Tuning a helical minibinder against a Rhizobium DUF2384 protein

The target, a DUF2384 domain-containing protein or one domain of it: MTAAADRLGISRQALHKRAKTGSALALMQGTELVLPLAQWVSTEKSLTWIDGLPKVIKLFKTAGGWSALQFLIEQDPNLGTTPRLALIDGRVDDVVSAAEAYLGIEGEA

The starting binder, 64 residues long: MSEEERLESYKAFAYEQQREYGISKEKIEEAIEELTKAFRENGPEAFLWRLNTKLLKWLKEQAN

Predicted structure:
């Protein structure tokens, strides 16, 4: 259980379902499932989802959730900003292209 | 790409999170030294993991 579910205004079960279906980023530490805060934006003590994140998470299925987190918060020369900020700005297709370049799978269908 | 560039990106992210969650600047400044040491000794994942753990702890404290 995380404080994130409370601030998102959803049940822990709903949050867990999103993690299982690839709609939320989840990482394992030992036996504990941890949802990184980087996937949300904080507003007035609430959390909101970053649009387009599921498309990006799906690209990192093989590389893993830590690689996805690193990608999201690192400066990306193709974007001129971090992928996280680019998603917040609505640049979903640009971020998907940058993720493909980051992973070395450019041209993936 | 460089270790320096990656570390600067992670620090910038830490300060973004501090501002978003209303965490005192002193808390994040103290944490930055620990996080930077973790980055250098244990790699970039150690920075991000410890930052997320600290943020979750502080977020929980705000809820109480």
């Amino acid at each position: 259980m995380t404080a994130a579910a409370d601030r998102l205004g959803i049940s822990r079960q709903a949050l867990h379902k999103r993690a299982k279906t690839g709609s939320a980023l989840a990482l394992m530490q030992g036996t504990e499932l941890v949802l990184p805060l980087a996937q949300w934006v904080s507003t007035e003590k609430s959390l909101t989802w970053i649009d387009g994140l599921p498309k990006v998470i799906k690209l990192f299925k093989t590389a893993g959730g830590w690689s996805a987190l690193q990608f999201l918060i690192e400066q990306d020369p193709n974007l001129g900003t971090t992928p996280r900020l680019a998603l917040i700005d609505g640049r979903v297709d640009d971020v998907v292209s940058a993720a493909e370049a980051y992973l070395g799978i450019e041209g993936e269908a | 790409m460089s270790e320096e560039e990656r570390l600067e990106s992670y620090k910038a992210f830490a300060y973004e999170q501090q501002r978003e969650y209303g965490i005192s600047k002193e808390k994040i400044e103290e944490a930055i030294e620990e996080l930077t040491k973790a980055f250098r000794e244990n790699g970039p994942e150690a920075f991000l993991w410890r930052l997320n753990t600290k943020l979750l702890k502080w977020l929980k404290e705000q809820a109480n």

Binder helix 1 runs past target A38, S42, I73, E74 and R84. Helix 3 meets target W66 and L69, the loop at L35 to L37, and R7. Nothing here is measured in a lab: every structure and outcome is computed. Each variant mutates the template, meaning the best binder so far, and is compared with it.

Does N52→W/Q62→Y reduce predicted binding?

Result: Yes, it does. Binder N52 hydrogen-bonds to the backbone of target L37, and Q62 to target R7. With aromatics replacing both amides, the model cannot place the binder reliably, and either mutation could be responsible.

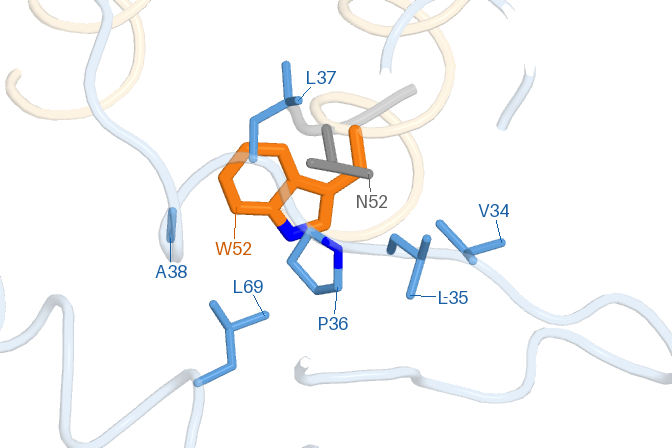
N52→W near target P36 and L37, with the old side chain gray, the new orange and the target blue. Here and below, any dashes link polar atoms that lie close in one sampled model; a bond that most other predictions lack is treated as absent in the text.

Is predicted binding preserved, improved or reduced following R6→E/Y10→E?

Result: Sharply reduced. Binder R6 forms a salt bridge with target E74, and Y10 hydrogen-bonds to it. The variant has no dependable pose, plausibly because two new negative charges face that glutamate.

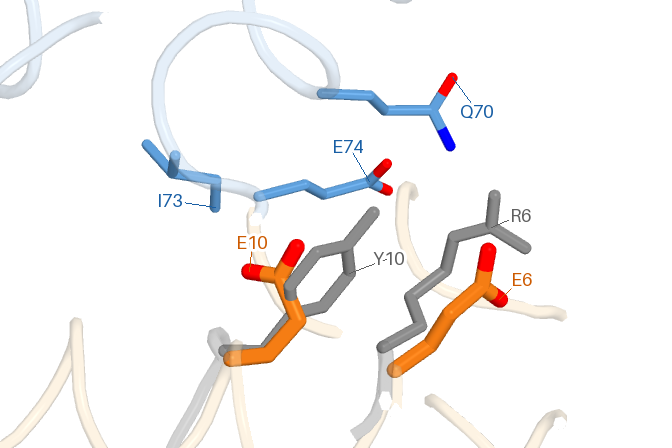
R6→E/Y10→E overlaid on the template's pose, with target Q70, I73 and E74.

Would you keep F13→E/L56→Y or drop it?

Result: Either way; predicted binding hardly shifts, so the template stays. Binder position 13 loses target A38 but retains I73. Y56 adds contact with target A4 and a hydrogen bond to the L35 backbone, perhaps offsetting that loss.

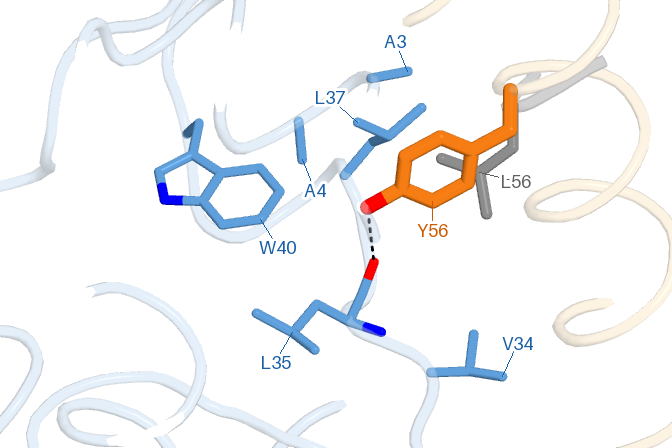
L56→Y among target A4, L35 and L37.

Does E45→R/L59→M weaken the modelled binding?

Result: No, it strengthens it, and this becomes the template. Binder R45 still lies against target W66 and adds a hydrogen bond to Q70. M59 retains target R7, bonds to it through its own backbone, and reaches A3. Either longer side chain may explain the gain.

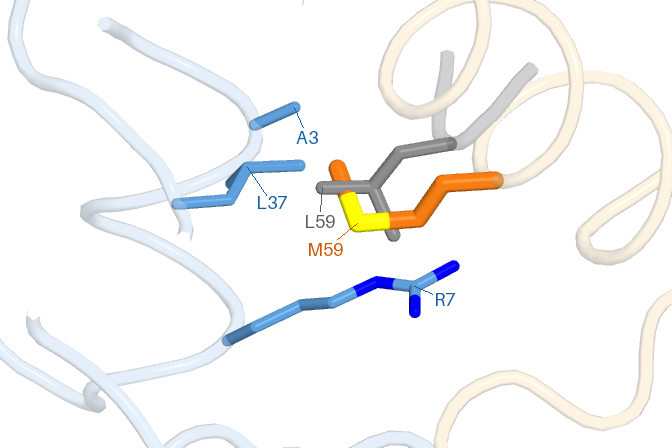
L59→M beside target A3, R7 and L37.

How does predicted binding fare after E20→D/N52→A?

Result: It falls. Binder D20 retains the salt bridge to target R84 but no longer nestles against V41 and S42. A52 gives up target P36 and the bond to the L37 backbone. Both side chains may be too short.

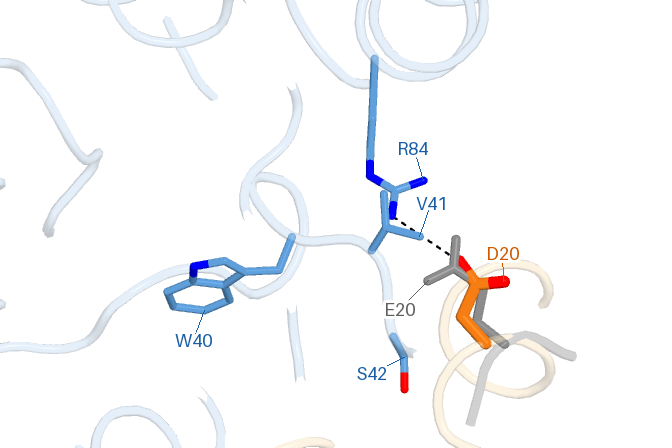
E20→D near target V41, S42 and R84.

Is E16→M/Y21→F one to keep or drop?

Result: Either way; computed binding is about level, and the template stays. Binder M16 loses the salt bridge to target R84 but still touches L85. F21 meets target L37, S42 and L47 just as tyrosine does. Neither that bridge nor the hydroxyl seems essential.

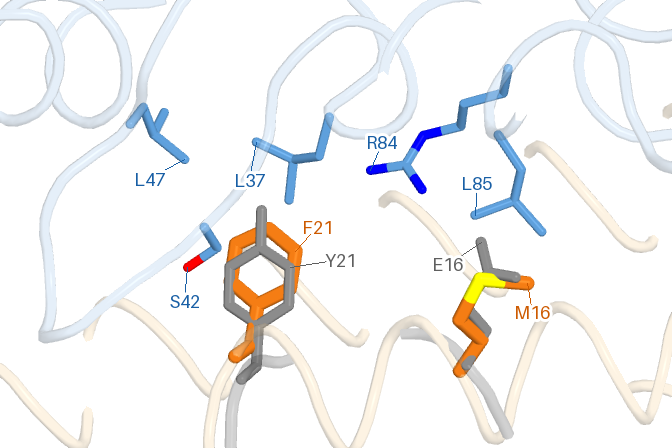
E16→M/Y21→F with target L37, S42, L47, R84 and L85.

Does F13→Y/R45→I lower predicted binding?

Result: No, it holds, leaving the template unchanged. The new hydroxyl on binder Y13 bonds to the backbone of target A38, while I45 retains target W66 but loses the Q70 bond. A gain and a loss may cancel.

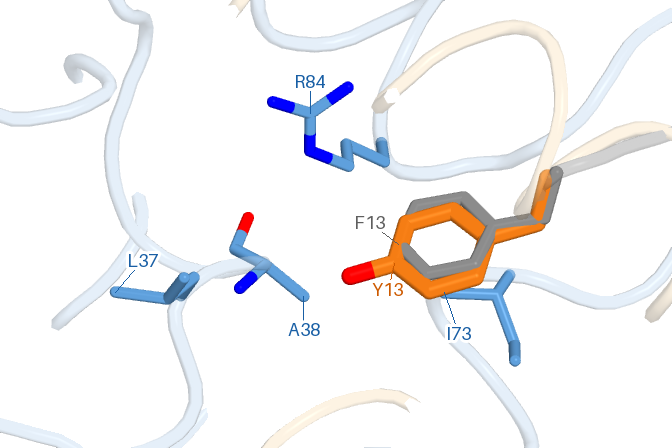
F13→Y beside target A38 and I73.

Is modelled binding preserved, improved or reduced by S9→G/Y10→D?

Result: Reduced. Binder G9 loses serine's bond to the backbone of target Q75. D10 only grazes target Q70 and I73, whereas tyrosine covers I73 and bonds to Q70 and E74. Glycine may also loosen the helix.

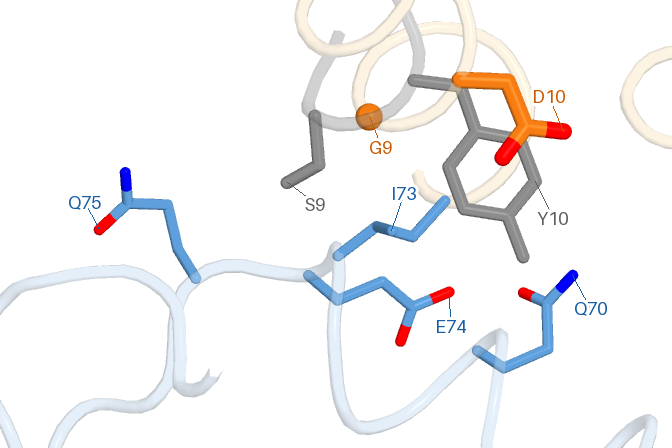
S9→G/Y10→D facing target Q70, I73, E74 and Q75.

Would you keep or drop R6→T/R45→V?

Result: Drop it; predicted binding suffers badly. Binder T6 cannot form the salt bridge to target E74, and V45 touches target W66 without bonding to Q70. Since the I45 variant tolerates losing that bond, position 6 is the likelier cause.

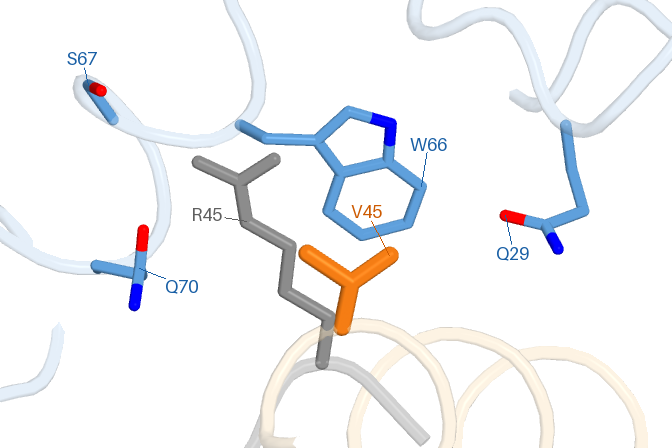
R45→V near target W66 and Q70.

Does F13→V/L48→V reduce computed binding?

Result: Yes, severely, and no reliable pose emerges. Binder F13 and L48 both rest on target I73, with L48 also against W66 and L69. Valines probably underfill this hydrophobic patch, and they favor helices less.

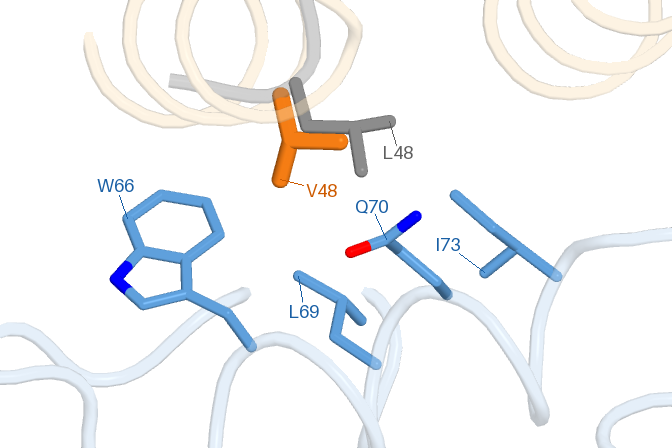
L48→V with target W66, L69 and I73.

What happens to predicted binding with S9→V/L48→Q?

Result: It drops steeply, leaving the pose uncertain. Binder V9 has no hydroxyl for the backbone of target Q75, and Q48 brings a polar amide to a greasy patch. Both could contribute.

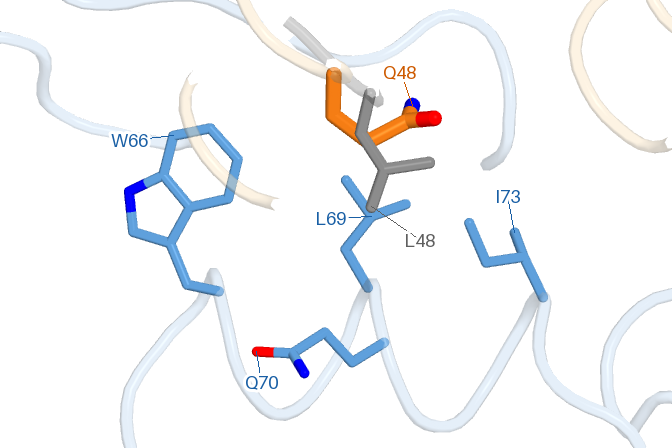
L48→Q facing target W66, L69 and I73.

Would you keep F13→Y/K54→F or drop it?

Result: Keep it; predicted binding improves, making this the template. Binder Y13 bonds to the backbone of target A38, retains I73 and also touches R84. Position 54 has no lasting target contact before or after, so the contacts point to Y13, though an indirect effect of F54 remains possible.

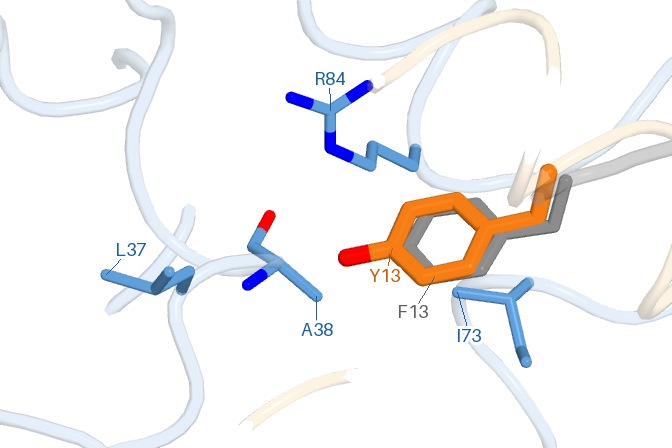
F13→Y among target A38, I73 and R84.

Does E16→R/N52→Q reduce predicted binding?

Result: No, it increases it, and the variant becomes the template. Binder Q52, one carbon longer, bonds to the backbones of both target L35 and L37. R16 still touches target L85 but swaps a salt bridge for a like charge near R84. Q52 is the more plausible benefit, though it is not tested alone.

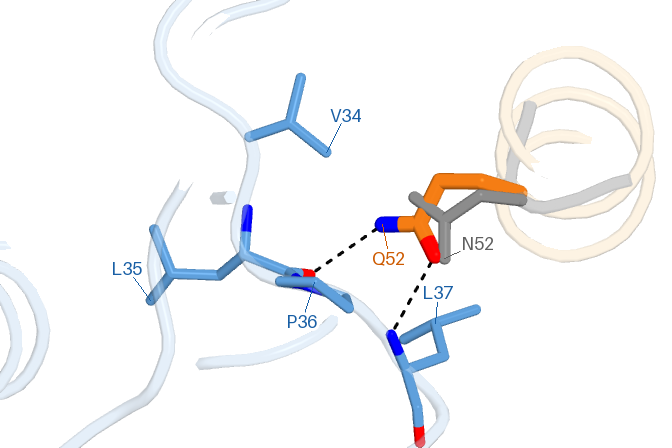
N52→Q along target L35, P36 and L37.

Is computed binding preserved, improved or reduced following P44→G/M59→I?

Result: Greatly reduced. Binder I59 retains target R7 and L37 but loses A3 and the backbone bond to R7. P44 only brushes target Q70, so glycine might instead act by making helix 3 more flexible. The lost contacts may not explain the whole drop.

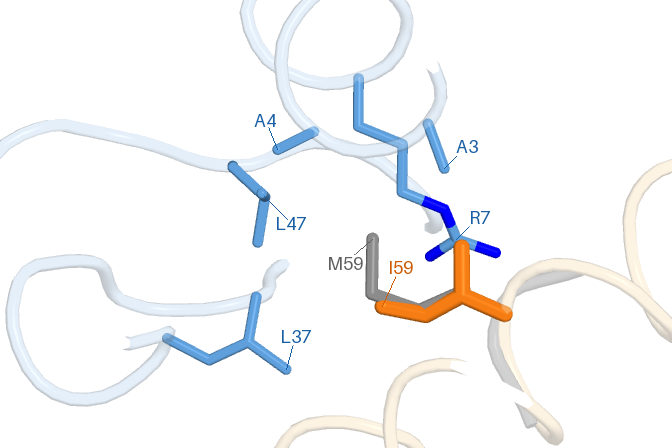
M59→I near target A3, R7 and L37.

Should Y13→K/L56→V be kept or dropped?

Result: Drop it; predicted binding is far weaker, with no trustworthy pose. Binder K13 removes the ring lying on target A38 and I73 and could put a positive charge near R84. V56 offers less reach toward target L37.

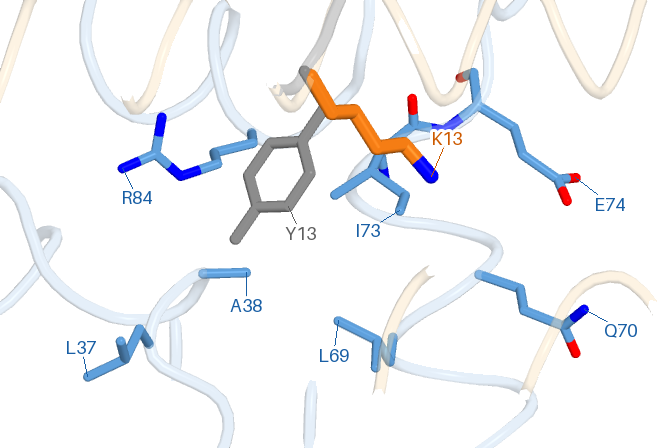
Y13→K overlaid on the template's pose, with target A38, I73 and R84.

Does S9→A/Y13→H lower the modelled binding?

Result: Yes, it does. Binder H13 retains tyrosine's neighbors but not its bond to the backbone of target A38, and A9 loses the bond to the backbone of target Q75. Removing the two hydroxyls is a likely cause.

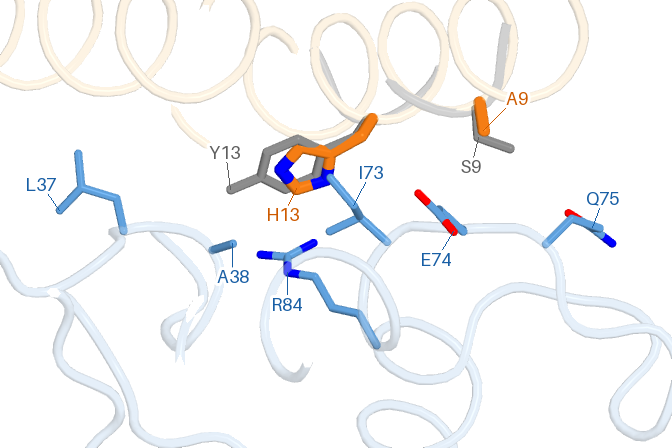
S9→A/Y13→H with target A38, I73, Q75 and R84.

Where does W49→M/Q52→W leave predicted binding?

Result: Much reduced, and the binder's placement is unresolved. Binder W49 spans target Q29, V34 and W66, a surface methionine may cover poorly. W52 removes the amide that bonds to the target loop, and both variants carrying it lack a reliable pose.

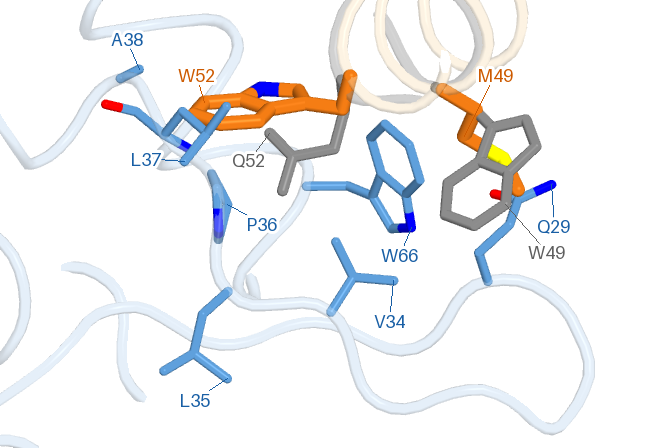
W49→M/Q52→W overlaid on the template's pose, with target Q29, V34, L35, L37 and W66.

Would you keep or drop R6→Y/R45→Y?

Result: Drop it; predicted binding falls a long way. The binder's tyrosines still touch target E74 and W66, but the E74 salt bridge and Q70 hydrogen bond are gone. Bulk apparently cannot replace these polar interactions.

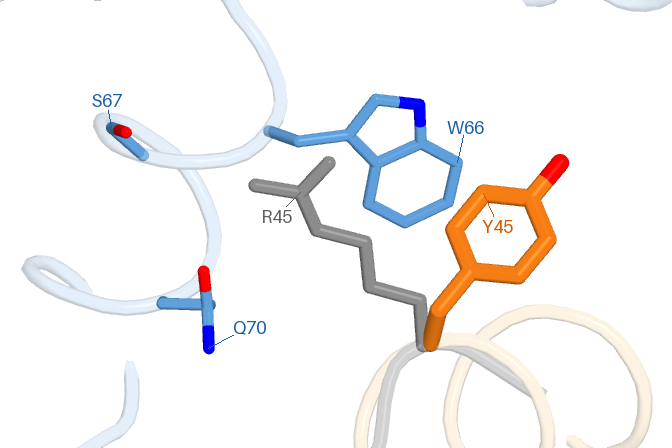
R45→Y beside target W66 and Q70.

The best design carries F13→Y/E16→R/E45→R/N52→Q/K54→F/L59→M. It has a confidently modelled interface and is predicted to bind far better than the start.

Its sequence: MSEEERLESYKAYAYRQQREYGISKEKIEEAIEELTKAFRENGPRAFLWRLQTFLLKWMKEQAN

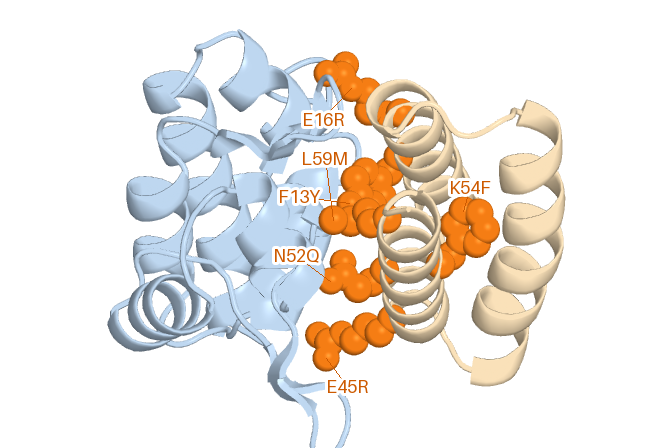
The final complex, with the target pale blue, the binder pale orange and the mutated side chains as orange spheres.

Because mutations come in pairs, any single position's role is an inference. On helix 1, the predictions favor R6 and Y10 around target E74, S9 at the target Q75 backbone, and E20 reaching target S42 and R84. They favor Y13 for covering target I73 while bonding to the A38 backbone. Binder positions 16 and 21 appear more forgiving.

On helix 3, they favor hydrophobic L48 and W49 at the patch around target W66, with R45 reaching target Q70. Binder Q52 supplies an amide to the backbone of the target's L35 to L37 loop, L55 and L56 cover target L37, and the long, flexible M59 extends to target A3 and R7.

The predictions argue against losing the positive charge at binder position 6, placing acids near target E74, shortening or adding polarity to binder L48, and putting alanine or tryptophan at binder position 52.